# Antibody mutations against a bacterial HicB-like antitoxin

This site posed the problem of covering aromatic rings and a helix face interspersed with carboxylates and amides, polar groups that are costly to take out of water. The target was a bacterial protein containing a HicB-like antitoxin domain, and the binder was an antibody Fv. Every structure here was predicted, and every binding outcome was computed from those structures rather than measured.

Target sequence: MSYKIDVVIEKDADGYYAYCPALKGCQTQGDTLEEVQANIKEAIELYLSTLSEEEKQALQKQEVLTMTLEMQVA

Starting Fv: VH: QVQLVQSGAEVKKPGASVKVSCKGSGYDFTRDFMHWVRQAPGQRLEWIGEIYPKHENARYNQKFKGRVTLTVDISASTAYMELSSLRSEDTAVYYCARGRRYLKAFDIWGQGTLVTVSS VL: DVVMTQSPLSLPVTPGEPASISCRSSQSIDPHRSLIILNWYLQKPGQSPQLLIYGVSNRFSGVPDRFSGSGSGTDFTLKISRVEAEDVGVYYCMQLSVLTNTFGQGTKVEIK

The predicted pose of the binder on its target:
Amino acid sequence: MSYKIDVVIEKDADGYYAYCPALKGCQTQGDTLEEVQANIKEAIELYLSTLSEEEKQALQKQEVLTMTLEMQVA
Amino acid sequence: QVQLVQSGAEVKKPGASVKVSCKGSGYDFTRDFMHWVRQAPGQRLEWIGEIYPKHENARYNQKFKGRVTLTVDISASTAYMELSSLRSEDTAVYYCARGRRYLKAFDIWGQGTLVTVSS
Amino acid sequence: DVVMTQSPLSLPVTPGEPASISCRSSQSIDPHRSLIILNWYLQKPGQSPQLLIYGVSNRFSGVPDRFSGSGSGTDFTLKISRVEAEDVGVYYCMQLSVLTNTFGQGTKVEIK
């Protein structure tokens, strides 16, 4: 059974940080995008291995939606 | 000057909880991980967990699952470690350490906080 | 968990002589499975730990060039080319990864 896990990746002057909104505590870092993508995949695999089947099923019912809004402020 | 200053020593009874604070200064508190490490008398260093202050996202050593909570107060530039259901083997010096992201290493350590658990 | 094993655990040295400390991980560092970062710390008597070497071989700012780190896979080494009295203390290797971060047992370096 496959699970769809949403990942947010943030880049700044110190590199990349990644986390999973649906998986509390699932986070990592990397120096390149490729590195942080590999690291977060491994972190997700570990995290999911600690969950019961019921907990994993509950993840499939959750939706994470993102949008970008351009706001003008005075 | 970057520094981490921890709260003072604590004496606790078995079954109690302890909360150790770690105040950071001289750097952007939100940009680096804060780690917690302990050292029982005569023993090796033992990693407890980490928190990323920007998202308040914490990760723990499974040994402490359910007994440790890491939090931050960003406005006070302070990290906290709370350890519950204390046992005599939790007697140790507890350190906070800044995990510098681009080094991937603990470059600044607090002075340590002795927690003594005795009946 | 990745177990880090140091050798020797006690290392008496004469000032001016070299010292070498070994650190072995229970799992190989494999960039395709996980990225293990290997660091070295020194804890001088009565002090908090301090960073010496990060990323296997990079000296941290202010660390004398008599300290060097090397290694790959499961085997890592910290070398001190000429031990000085101020180098006494306990040396720890540490791995940092997406798994539980772990320290070695420590190697106590002391003047004989």

Antibody residues carry HC or LC for the heavy or light chain and are numbered sequentially along each chain. Residues without a prefix belong to the target. Each mutant was built on the current lead and compared with it.

## CDR-H3 and CDR-H2 at the acidic loop and strands

HC Y102K replaced a CDR-H3 tyrosine that only grazed D14, in an acidic target loop. Taken alone, the mutation was predicted to tighten binding over the starting Fv, and this mutant became the current lead. The lysine lay against D14, and its positive charge probably suited that loop better than a neutral ring had.

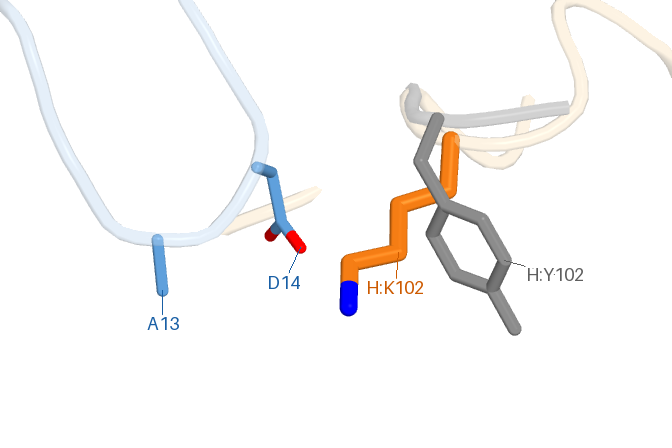
HC Y102K beside target A13 and D14, with the old side chain in gray, the new one in orange and target residues in blue. Dashes in these pictures mark polar contacts in a single prediction; only those that persist from model to model count as bonds in the text.

HC K54I + HC R101L exchanged two basic residues for aliphatic ones. HC K54 in CDR-H2 had formed a salt bridge with E10, while HC R101 in CDR-H3 had paired with D12 and rested against D14 and Q29. Given both mutations, the model expected greatly diminished binding, and neither was kept.

The isoleucine made no lasting contact, and the leucine still touched D14 and Q29 but could not pair with D12. HC R100 took over from HC R31 in bridging to D14, and the HC E56 backbone gained a hydrogen bond to K24. Losing the charge partners of E10 and D12 was the likely cost, although the pair could not show each mutation's share.

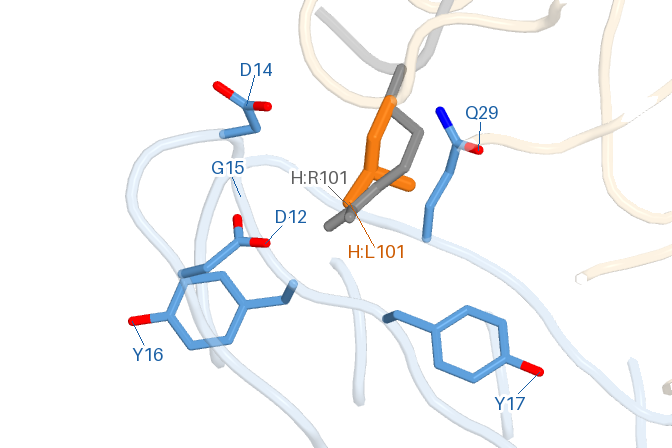
HC R101L among target D12, D14, Y17 and Q29.

HC Y52H put a smaller, more polar ring where a CDR-H2 tyrosine lay against Y17. The predicted result was a looser binder than the current lead, so the tyrosine stayed. Histidine still reached Y17, but HC N57 lost its hydrogen bond to that residue, HC H55 its packing against E10, and HC R59 its contact with G25. The tyrosine may have helped position the whole loop.

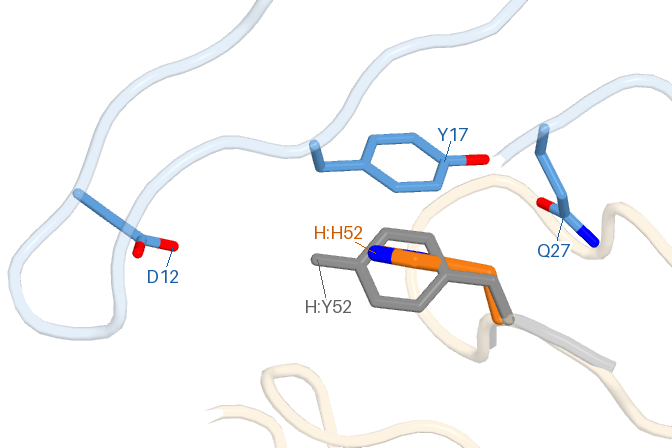
HC Y52H with target D12, Y17 and Q27.

## The light chain along the helix

LC L99G removed a CDR-L3 side chain that sat against L46 on the target helix. For the binder carrying it, predicted association was strongly favored over the current lead, and the glycine was carried forward.

Glycine hardly reached L46. Contacts of HC F33 with Q29 and LC V98 with N39 were gained, while those of HC R101 with Q29 and LC L35 with E42 disappeared. These exchanges did not explain so large an effect. Relief of crowding or extra backbone freedom may have let the loop settle better.

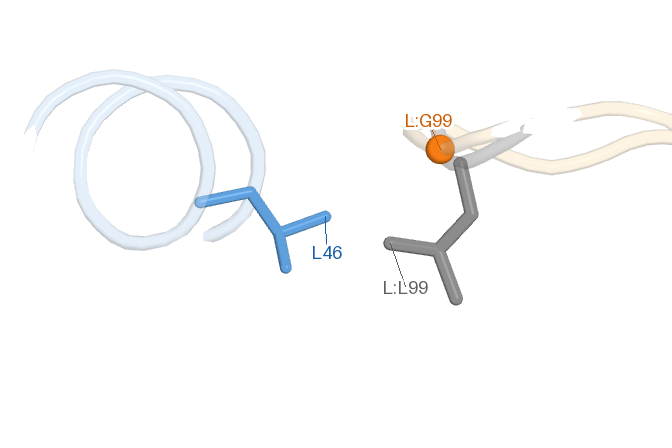
LC L99G next to target L46.

LC R33N + LC V98I altered a CDR-L1 arginine that just brushed E42 and a CDR-L3 valine lying against N39, E42 and A43. This mutant lost predicted affinity and was set aside. The asparagine remained at the fringe of E42, the isoleucine touched E42, A43 and L46 but no longer N39, and HC R101 regained Q29. Extra bulk against the helix or the loss of a positive charge near E42 could each have been responsible.

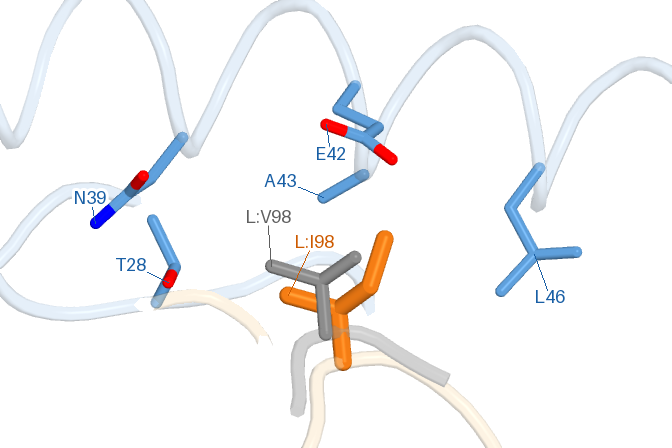
LC V98I with target T28, N39, E42, A43 and L46.

LC S34F + LC L35Y placed aromatic rings at two CDR-L1 positions that had no persistent target contact in the current lead. The mutant was expected to bind about as well as that lead, which stayed in place. The phenylalanine met E35 and A38, the tyrosine lay against N39 and hydrogen-bonded to it through its own backbone, and HC R101 again reached Q29. Any gain from this contact may have been offset by shielding polar groups from water.

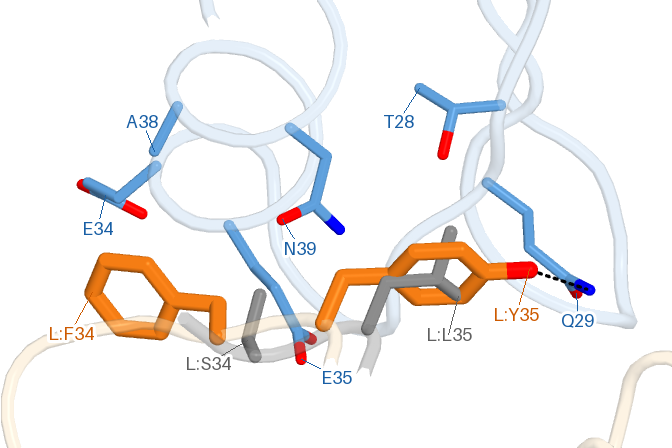
LC S34F + LC L35Y near target E35, A38 and N39.

## The CDR-H2 rings on the strands

HC Y52I substituted a branched aliphatic side chain for the tyrosine on Y17. On its own, it was predicted to bind less tightly than the current lead and was dropped. Isoleucine kept the Y17 contact, but HC H55 again stopped packing against E10. Since histidine had also fallen short, neither a ring nor hydrophobicity seemed sufficient, and tyrosine's size and shape probably mattered.

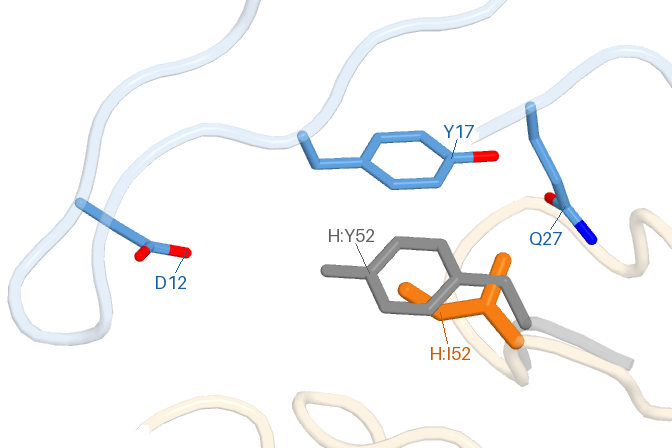
HC Y52I with target D12, Y17 and Q27.

HC H55F replaced a histidine that hydrogen-bonded to E10 and nestled against E10, Y17 and Y19. Given this mutation, the model expected diminished binding, so the histidine was retained. Phenylalanine touched the same residues but could not make the hydrogen bond. HC K54 gained packing against E10, while HC N57 lost hydrogen bonds to the G25 backbone and Q27, along with its packing against Q27. The histidine's polar ring apparently supported a network extending beyond its own contacts.

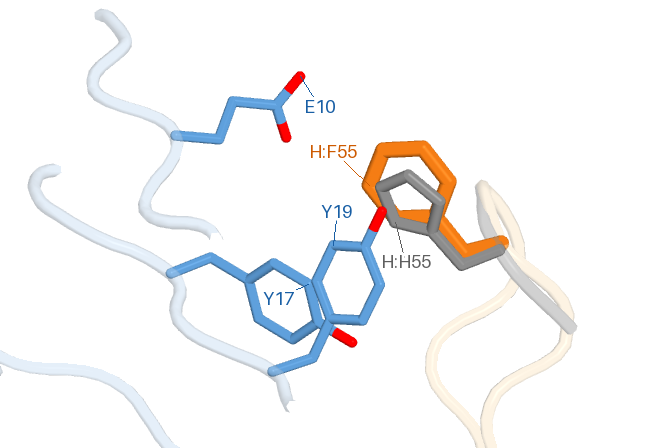
HC H55F against target E10, Y17 and Y19.

## CDR-L1 beside the helix

LC L35I moved the branch point of a leucine that had no stable target partner. In the prediction, this made the binder neither tighter nor looser, and the current lead stood. Isoleucine reached E35, but a hydrocarbon touching a glutamate probably offered little.

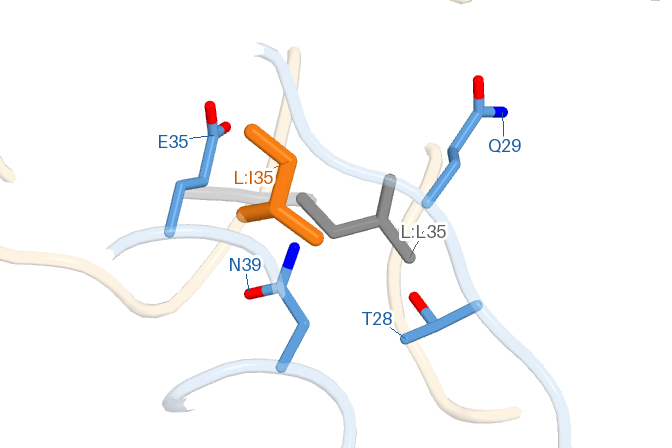
LC L35I with target T28, Q29, E35 and N39.

LC L35F + LC I36N changed that leucine and its neighbor, which also lacked a consistent target contact. Modelled association was on par with the current lead, and the pair was not adopted. The phenylalanine rested against Q29 and N39, with its backbone hydrogen-bonded to N39, while the asparagine found no partner. As with tyrosine, a ring here added contact without evident benefit.

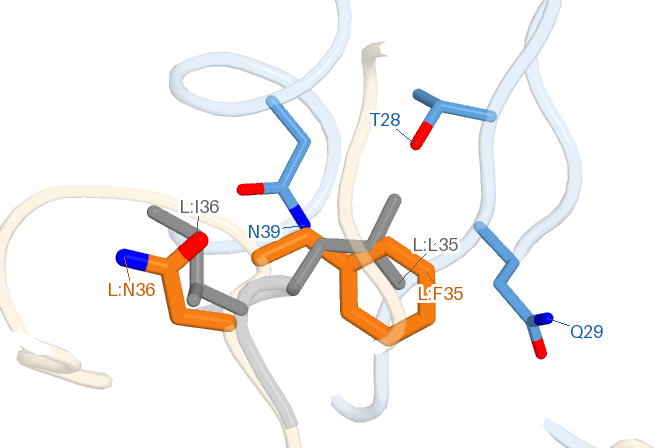
LC L35F + LC I36N near target T28, Q29 and N39.

## CDR-H3 at the acidic loop

HC K102R exchanged the lysine introduced earlier, which by then both touched D14 and formed a salt bridge with it. The mutant roughly kept its predicted affinity, and lysine stayed. Arginine preserved both interactions and added a hydrogen bond to the A13 backbone. Positive charge, which both had and tyrosine lacked, seemed to matter more than the group carrying it.

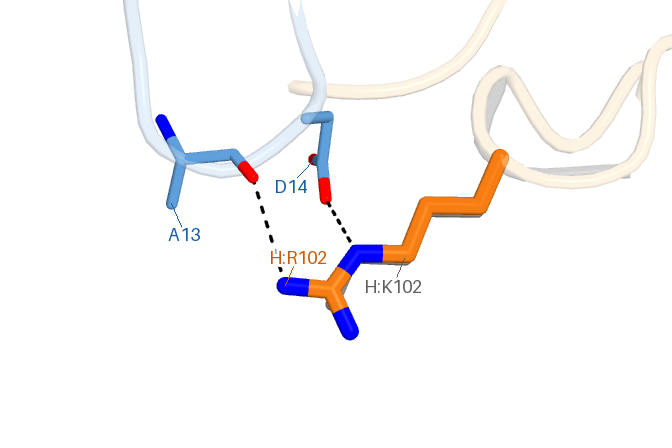
HC K102R beside target A13 and D14.

HC R101T put a short, neutral side chain in place of the arginine that bridged to D12 and leaned on D14. This mutant was expected to bind far less avidly than the current lead and was discarded.

Threonine touched Q29 and hydrogen-bonded to it, but the D12 salt bridge was gone, as was that between HC R31 and D14. A new bridge from HC K104 to E35 and the separation of HC D32 from like-charged D14 did not compensate. Together with the earlier leucine-containing mutant, this suggested that the position needed both reach and positive charge.

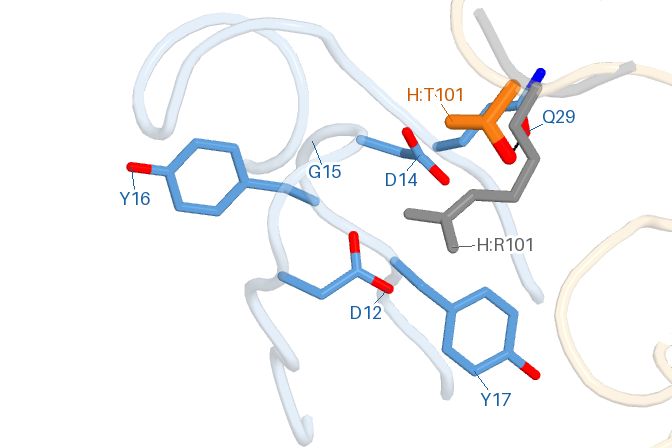
HC R101T among target D12, D14, Y17 and Q29.

## CDR-L1 and CDR-L3 between strand and helix

LC L35K put a positive charge in place of the unengaged CDR-L1 leucine. Taken alone, it was predicted to bind about as tightly as the current lead and was not kept. The lysine only skimmed E35 and N39 and formed no salt bridge, so its charge probably remained in solvent.

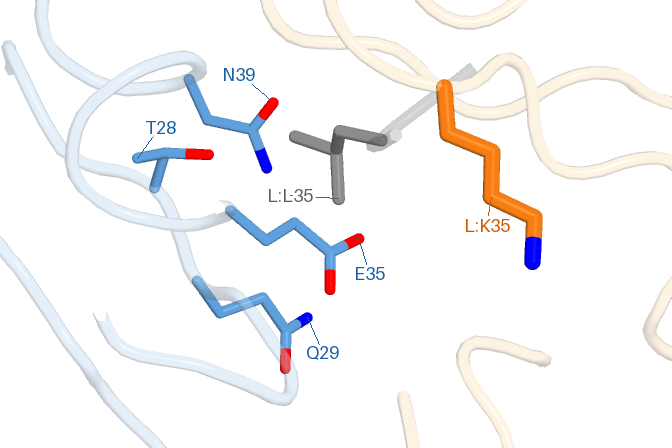
LC L35K with target T28, Q29, E35 and N39.

LC L35F + LC V98N replaced the same leucine along with the valine that lay against N39, E42 and A43. Given this pair, the model expected improved binding, and the mutant became the current lead.

The asparagine hydrogen-bonded to T28, E42 and the N39 backbone while staying against A43. The phenylalanine covered Q29 and N39 and bonded to E42 through its own backbone, and HC F33 lost its Q29 contact. Because LC L35F had appeared in a neutral pair, the asparagine was the likelier contributor, plausibly by satisfying polar groups that valine and isoleucine could only cover. No mutant isolated it, however, and the two may have cooperated.

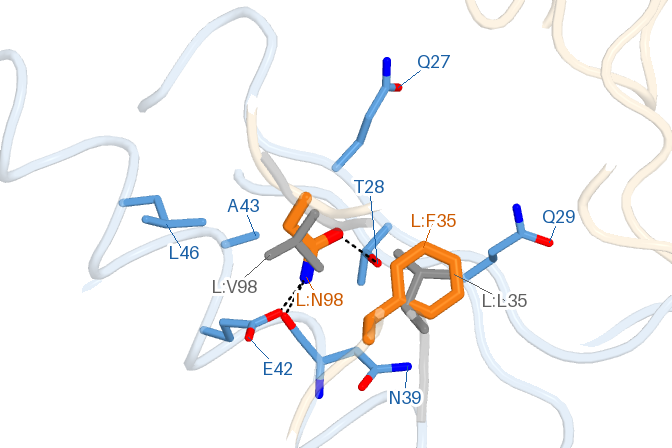
LC L35F + LC V98N with target T28, Q29, N39, E42 and A43.

## CDR-H2 at the K24 loop

HC A58Y placed a large ring where an alanine made only glancing contact with K24, G25 and Q27. The computed result was a looser binder than the current lead, so alanine remained. The tyrosine lay against K24, and HC E50 gained a hydrogen bond to Q27. These contacts did not explain the decline, though the bulk may have strained the fit of CDR-H2.

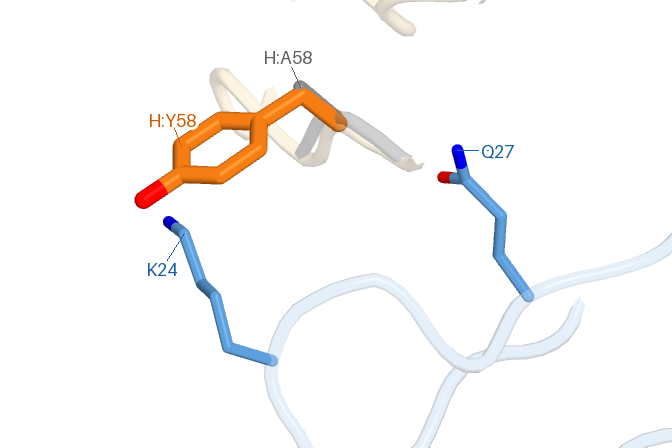
HC A58Y near target K24 and Q27.

## The whole interface

The best design carried HC Y102K + LC L35F + LC V98N + LC L99G. It was predicted to bind far better than the starting Fv, and its interface was modelled with confidence.

Final Fv: VH: QVQLVQSGAEVKKPGASVKVSCKGSGYDFTRDFMHWVRQAPGQRLEWIGEIYPKHENARYNQKFKGRVTLTVDISASTAYMELSSLRSEDTAVYYCARGRRKLKAFDIWGQGTLVTVSS VL: DVVMTQSPLSLPVTPGEPASISCRSSQSIDPHRSFIILNWYLQKPGQSPQLLIYGVSNRFSGVPDRFSGSGSGTDFTLKISRVEAEDVGVYYCMQLSNGTNTFGQGTKVEIK

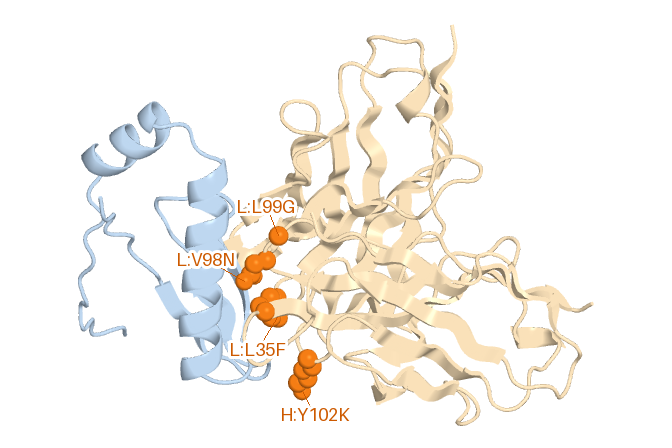
The final complex, with the target in pale blue, the binder in pale orange and side chains that differ from the start as orange spheres.

At the target's acidic residues, the predictions favored long, positive side chains: above all arginine at HC 101 for D12, and lysine or arginine at HC 102 for D14. HC R31, HC K54 and HC K104 supplied further bridges to D14, E10 and D31, respectively, though none was mutated alone. On the strands, they favored tyrosine at HC 52 against Y17 and hydrogen-bonding histidine at HC 55, with the HC N57 network intact and HC 58 left small.

Along the helix, they favored glycine over leucine at LC 99, and asparagine at LC 98 together with phenylalanine at LC 35, an otherwise tolerant position. They argued against neutralizing HC R101, replacing the CDR-H2 rings, and treating added hydrophobic contact as a gain in itself on this largely polar surface.